How does a small protein grip a surface that is part grease and part charge? Burying nonpolar side chains pays, but burying a charged group without a partner costs. The target here, an HPt domain-containing protein from Nitrospina, poses that problem with a largely helical site where leucines, prolines and tyrosines lie beside acidic and basic residues.

Target sequence: MNQPNPSPEKIPVLIPKELSPLIPGYLDDRRQDVERMRAFLEQNDFATLKNLAHMIKGSGASYGFEELSYLGEVLETAADNEPEKIKPTLERMVRYLDNVEIEYV

Starting sequence of the 90-residue minibinder: NGERGAEFIMSLPPREKRLMARFVKELIEDGVDSVDEALERFIEFAEENGLDVSPEEAEEIASDLFDFKEMLEEVFPDKAEPILDDLASQ

Modelled complex:
């Protein structure tokens, strides 16, 4: 059975056009947050990492980035209990940021 | 429309961006519904926070921020606070 080649997963996100000026900065800040959280992980600063993850969880859904909210929740929980999950989850966050495809509506 | 206010905020250095987001949040919380009141409040806010703005700049900024507030309340009434909190977290 010949299934079509899977496309690179592009993740469509519909965002009201009135927010478009905010979006590039929002996404750039999330990329910086990944780097900050990598540094906090190296320093074993789980409390600061947890606070940043909590903010990502809250803001992601507000803009329409539901996966960011989910990953923020995973990071927030992992900071308390499962630090080995932090690095893979940050890698997922980068892949999500690299693959979102925004449609302004 | 509120797009000019959003563009203005995003053009600012982090401290000023945080301050503008806080100002818009205060307008929402206090139920400010006129641009004249927003201007009066912005002039005082700018002085209290050391923002160096001319009277002409204050009028333009307050108008753009008021329009941004109106857009958030009209289009995103349940999400205005989380968006502003994100902008203020820079």
């Amino acid at each position: 059975m010949n299934q079509p080649n899977p496309s690179p997963e592009k993740i469509p996100v519909l965002i009201p056009k009135e927010l478009s000026p905010l979006i590039p900065g929002y996404l750039d800040d999330r990329r910086q947050d990944v780097e900050r959280m990598r540094a906090f992980l190296e320093q074993n600063d789980f409390a600061t990492l947890k606070n940043l993850a909590h903010m990502i969880k809250g803001s992601g859904a507000s803009y329409g980035f539901e996966e960011l909210s989910y990953l923020g929740e995973v990071l927030e929980t992992a900071a308390d209990n499962e630090p080995e999950k932090i690095k893979p989850t940050l890698e997922r966050m980068v892949r999500y940021l690299d693959n979102v495809e925004i449609e302004y509506v | 429309n509120g797009e000019r206010g959003a563009e203005f905020i995003m053009s600012l250095p982090p401290r000023e961006k945080r301050l503008m987001a806080r100002f818009v949040k205060e307008l929402i919380e206090d139920g400010v519904d006129s641009v004249d009141e927003a201007l009066e409040r912005f002039i005082e806010f700018a002085e209290e926070n050391g923002l160096d703005v001319s009277p002409e700049e204050a009028e333009e900024i307050a108008s753009d921020l008021f329009d941004f507030k109106e857009m958030l309340e009209e289009v995103f009434p349940d999400k205005a606070e989380p968006i502003l909190d994100d902008l203020a977290s820079q």

All structures and binding outcomes here come from computation, not measurement.

At the start, the binder's helix 1 lies against target E18, P21, L22 and G25. Helix 4 and the following loop reach target P16, E18 and L19, while helix 5 meets target L22, Y26, R30, S59, S62 and Y63. Each round mutates the best binder so far, the incumbent, and is judged against it.

The first round tries E3V in helix 1. Predicted binding by this variant trails that of the incumbent. The glutamate rests against target E18, like charge beside like, yet with valine the complex cannot be placed reliably. Valine's short, branched side chain may suit the helix poorly, though no contacts are available to confirm this.

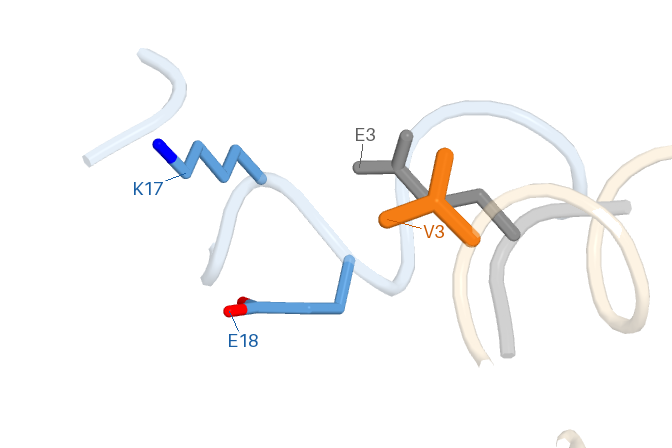
E3V near target K17 and E18, with the variant laid onto the earlier pose and the old side chain gray, the new one orange and target residues blue. Here and below, any dashes link polar atoms that lie close in one sampled model; only those that persist from model to model count as bonds in the text.

Next comes L87Y in helix 5, which is predicted to make a poorer binder of the target. The leucine makes a nonpolar contact with target L22, whereas the tyrosine variant has no dependable binding arrangement. A rigid aromatic ring may be too bulky here.

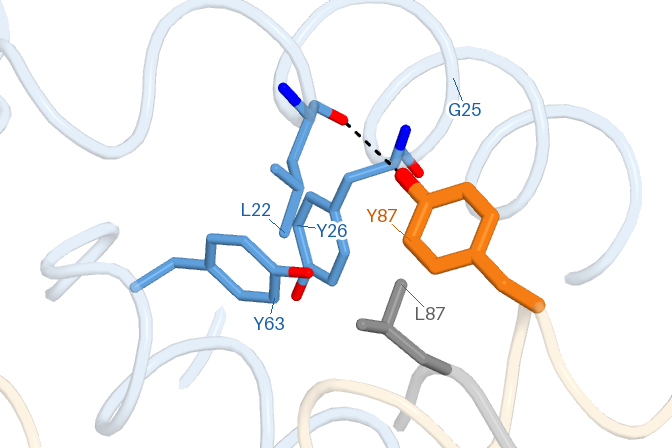
L87Y with target L22, G25, Y26 and Y63.

With D86E and L87W in place, modelled binding falls. Binder D86 lies against target Y26 and S59 and forms a salt bridge with R30, while its neighbor L87 touches target L22. Both mutations lengthen a side chain, and the resulting pose is uncertain. Crowding is plausible, but neither can be blamed alone.

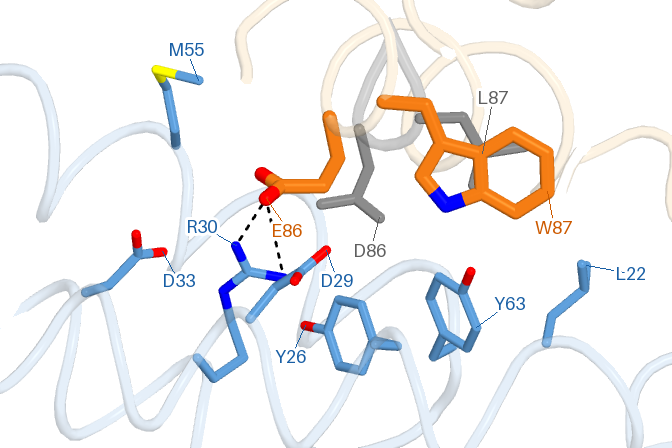
D86E and L87W amid target L22, Y26, D29, R30, D33, M55 and Y63.

Predicted binding with I83T, also in helix 5, worsens. The isoleucine sits against target Y63, and the threonine variant finds no well-defined placement. A smaller, more polar side chain probably covers that ring less well.

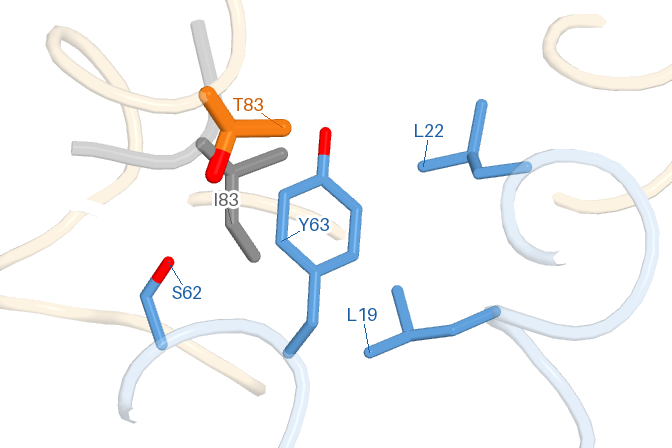
I83T beside target L19, L22, S62 and Y63.

The following round puts S89K in the binder's tail. Its computed binding surpasses that of the incumbent. Serine only grazes target M55, but lysine lies against it and forms a salt bridge with target D33. These gains appear to outweigh the nearness of the target's positive R30 and R36. S89K is carried forward.

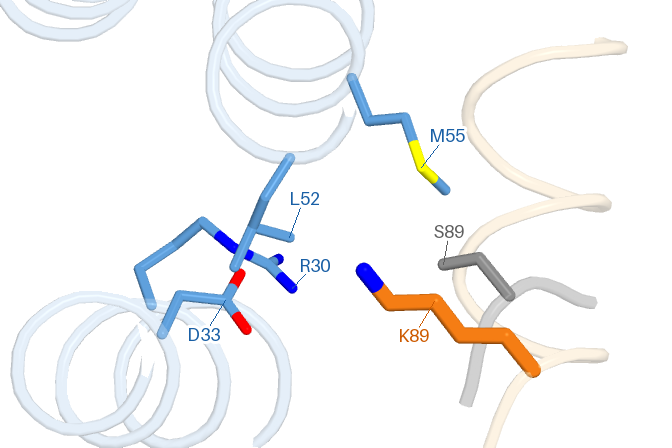
S89K with target R30, D33, L52 and M55.

Relative to the new incumbent, M71R and L72V in helix 4 are predicted to make a far poorer binder. M71 contacts target E18, and L72 just brushes target L19. Arginine might seem a natural partner for glutamate, but the variant yields no trustworthy pose. Either mutation could be disturbing how the helix sits.

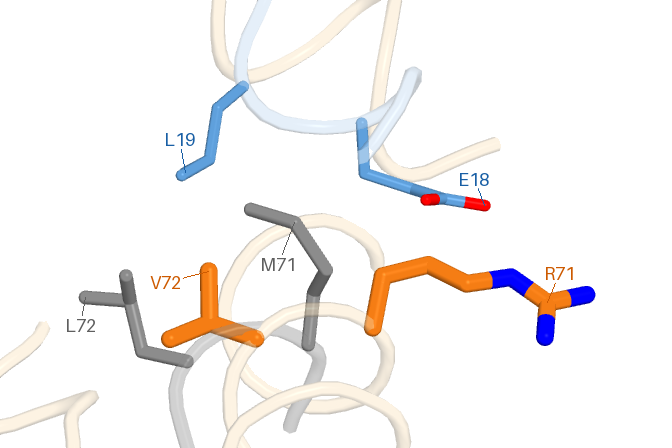
M71R and L72V near target E18 and L19.

With E3M and Q90Y, at opposite ends of the chain, predicted binding rises. Methionine keeps the contact with target E18, removes a like charge and also reaches target P21. At the tail, glutamine's hydrogen bond to target D29 gives way to a tyrosine that lies against D29 and R36 and hydrogen bonds to D33 and R36. Both changes make chemical sense, and their shares cannot be separated. Both join the incumbent.

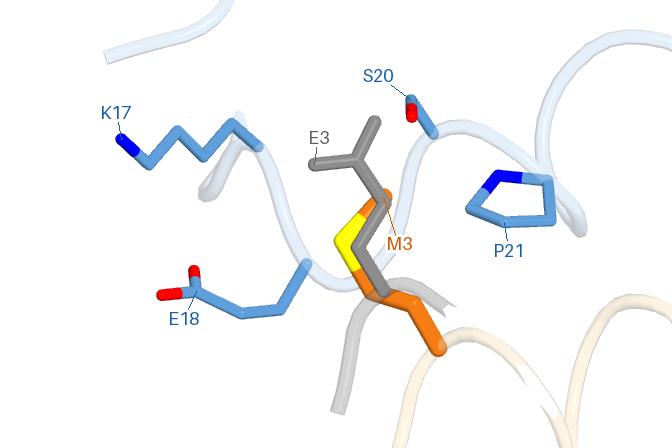
E3M beside target K17, E18, S20 and P21.

Modelled binding with E7K and Y90H worsens sharply. E7, in helix 1, rests on target P21, and Y90 supplies the tail's hydrogen bonds to target D33 and R36. After mutation, the binder's position is unresolved. Histidine may be too short to replace tyrosine, but the charge reversal at position 7 could matter as much.

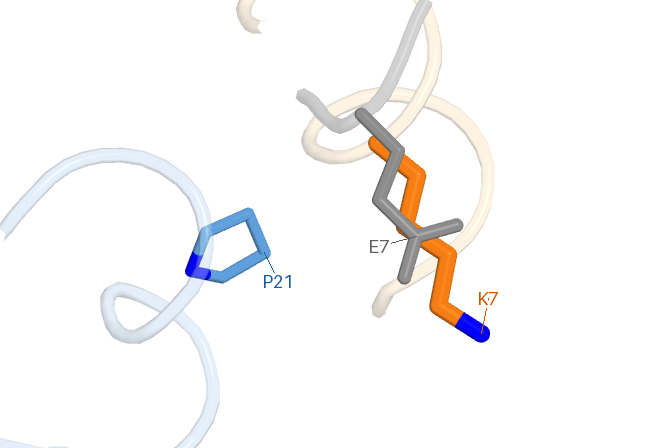
E7K near target P21, with the variant laid onto the earlier pose.

The next mutation is V75K in helix 4, and its predicted binding far surpasses that of the incumbent. Valine has no lasting contact with the target. Lysine reaches target E18, lying along it and forming a salt bridge. Elsewhere, binder D86 gains contact and a hydrogen bond with target Y63, suggesting that the interface settles more snugly. V75K is kept.

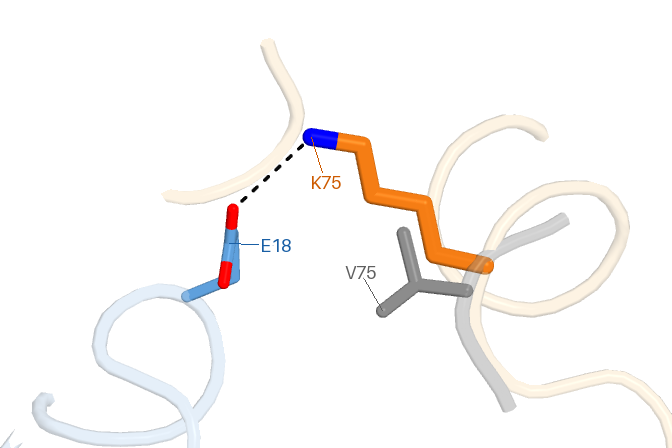
V75K with target E18.

Relative to this incumbent, F68L and L87F are predicted to give a poorer binder. Both original residues touch target L22. Leucine at 68, in helix 4, loses that contact, while phenylalanine at 87 keeps it and adds target L19. The pose shifts: binder M10 gains target P21, D86 gains L22, and K89 bridges to D29, but M3 and A6 leave target P21, and A6 also leaves L22. Moving the ring between these positions apparently unseats the start of helix 1.

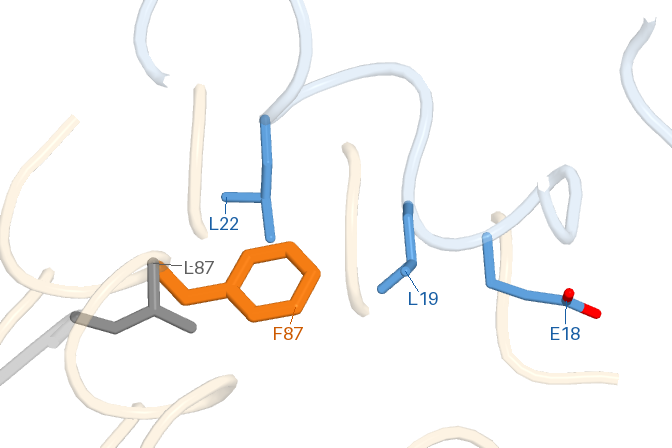
L87F with target E18, L19 and L22, the old binder laid onto the new pose.

With D86H in place, computed binding stays level. Histidine gives up the salt bridge to target R30 and the contact with S59, but lies against Y26, D29 and Y63 and hydrogen bonds to D29, R30 and Y63. Binder M71, P82 and Y90 pick up contacts and K89 moves away from target R30, while L87 loses target L22. The trades seem to cancel, and the incumbent keeps D86.

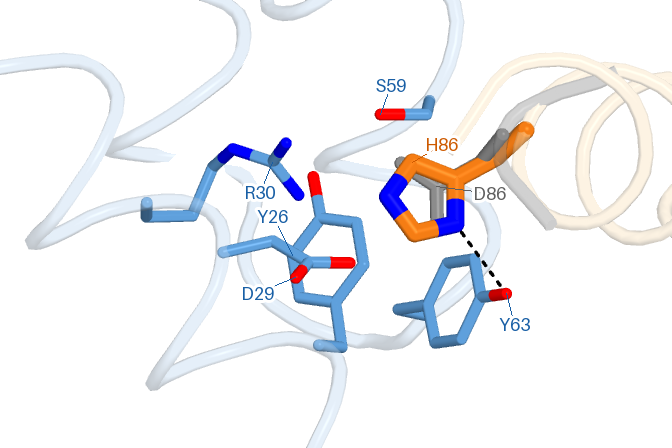
D86H among target Y26, D29, R30, S59 and Y63.

Predicted binding with F45Y, in helix 3, holds. Neither ring makes a persistent contact with the target, so the added hydroxyl has no evident partner there. The incumbent stands.

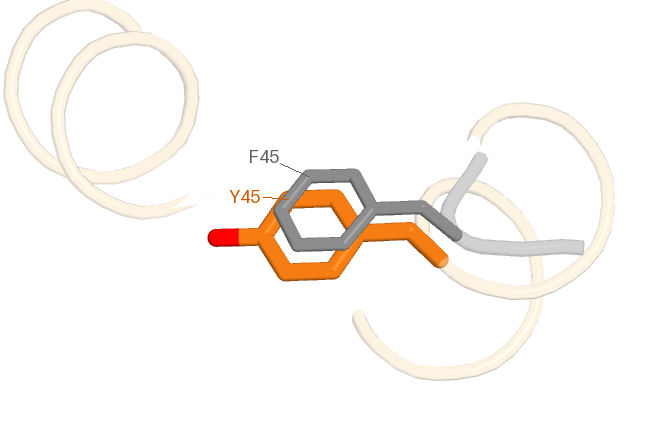
F45Y, with no target residue close enough to draw.

Another round pairs F8L in helix 1 with S54D in a loop. Modelled binding resembles that of the incumbent. Neither position steadily engages the target before or after, which probably explains why a lost ring and an added charge matter so little. Neither is kept.

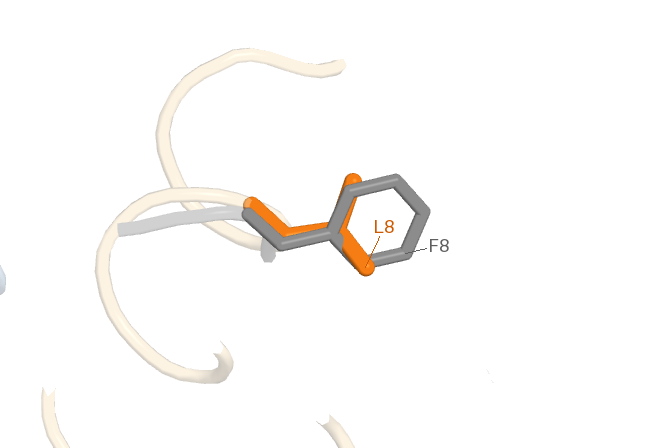
F8L, with no target residue near enough to show.

I28V, in helix 2, is predicted to make an equivalent binder. Trimming one methyl group leaves this position without a regular target contact, as before. Binder P82 gains a contact with target S62 to no clear benefit, and the incumbent is unchanged.

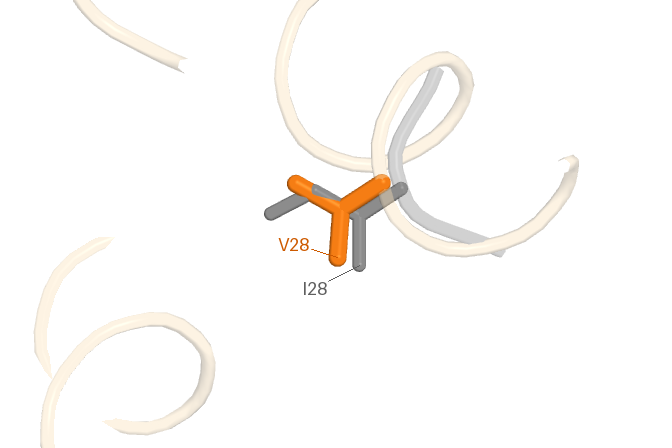
I28V, too far from the target for any of its residues to be drawn.

With D85V in helix 5, predicted binding falls steeply. The aspartate has no stable target contact, yet the valine variant cannot be positioned with confidence. Contacts do not explain this, although valine might unsettle the helix that carries I83, D86 and L87.

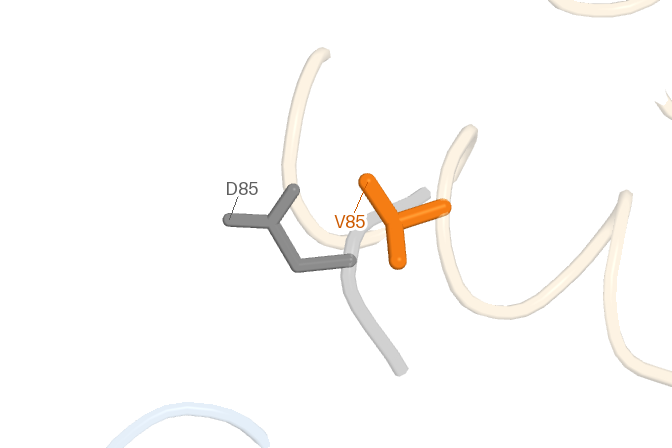
D85V, with no target residue in drawing range.

Computed binding with D86K and Y90R worsens greatly. In the incumbent, D86 bridges to target R30 and Y90 hydrogen bonds to target R30, D33 and R36. The variant adopts a different pose, with K86 bridging to target E18 and touching P16 and L19. R90 meets target P16, L19 and Y63 and hydrogen bonds to the backbone of S62 and Y63. Added positive charge may drive the tail away from the target's arginines, though the two mutations cannot be judged separately.

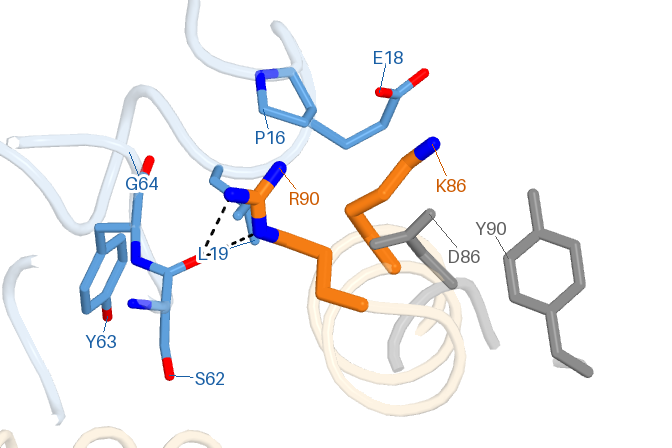
D86K and Y90R with target P16, E18, L19, S62, Y63 and G64, the old binder laid onto the new pose.

The best design overall carries E3M, V75K, S89K and Q90Y. It has a confidently modelled interface and is predicted to bind far better than the start.

Final sequence: NGMRGAEFIMSLPPREKRLMARFVKELIEDGVDSVDEALERFIEFAEENGLDVSPEEAEEIASDLFDFKEMLEEKFPDKAEPILDDLAKY

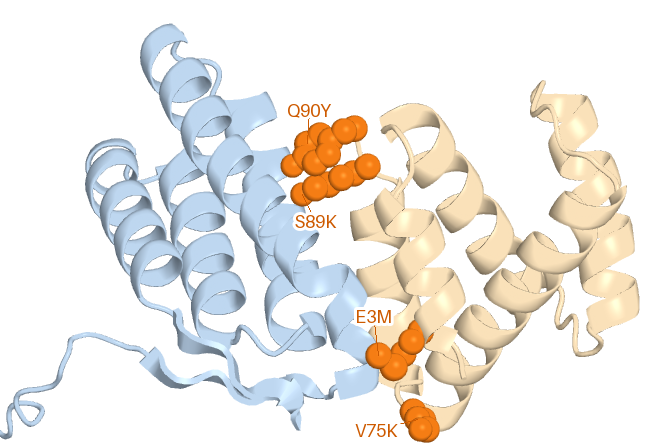
The final complex, with the target pale blue, the binder pale orange and side chains that differ from the start as orange spheres.

For this target, the predictions favor nonpolar cover over P16, L19, P21, L22 and Y63, supplied by binder M3, A6, M10, F68, F76, I83 and L87. Around that cover, they favor long side chains that reach charged partners: lysine at binder position 75 for target E18, and lysine at 89 for target D33 and M55. Binder K17 also pairs with target D29, though it is never varied. Position 86 needs, it seems, a polar partner for target R30 and Y63, with aspartate and histidine faring alike. Tyrosine at 90, introduced together with M3, spans the target's charged patch from D29 to R36.

The predictions disfavor valine at binder positions 3 and 85, threonine at 83, and making 86 and 90 both positive. Every variant with an aromatic ring at 87 also falls behind, though only tyrosine is tried alone. The pairs M71R with L72V and E7K with Y90H are best avoided too. Mutations away from the interface mostly leave expected binding unchanged, but D85V warns that a residue without target contacts is not necessarily free to change.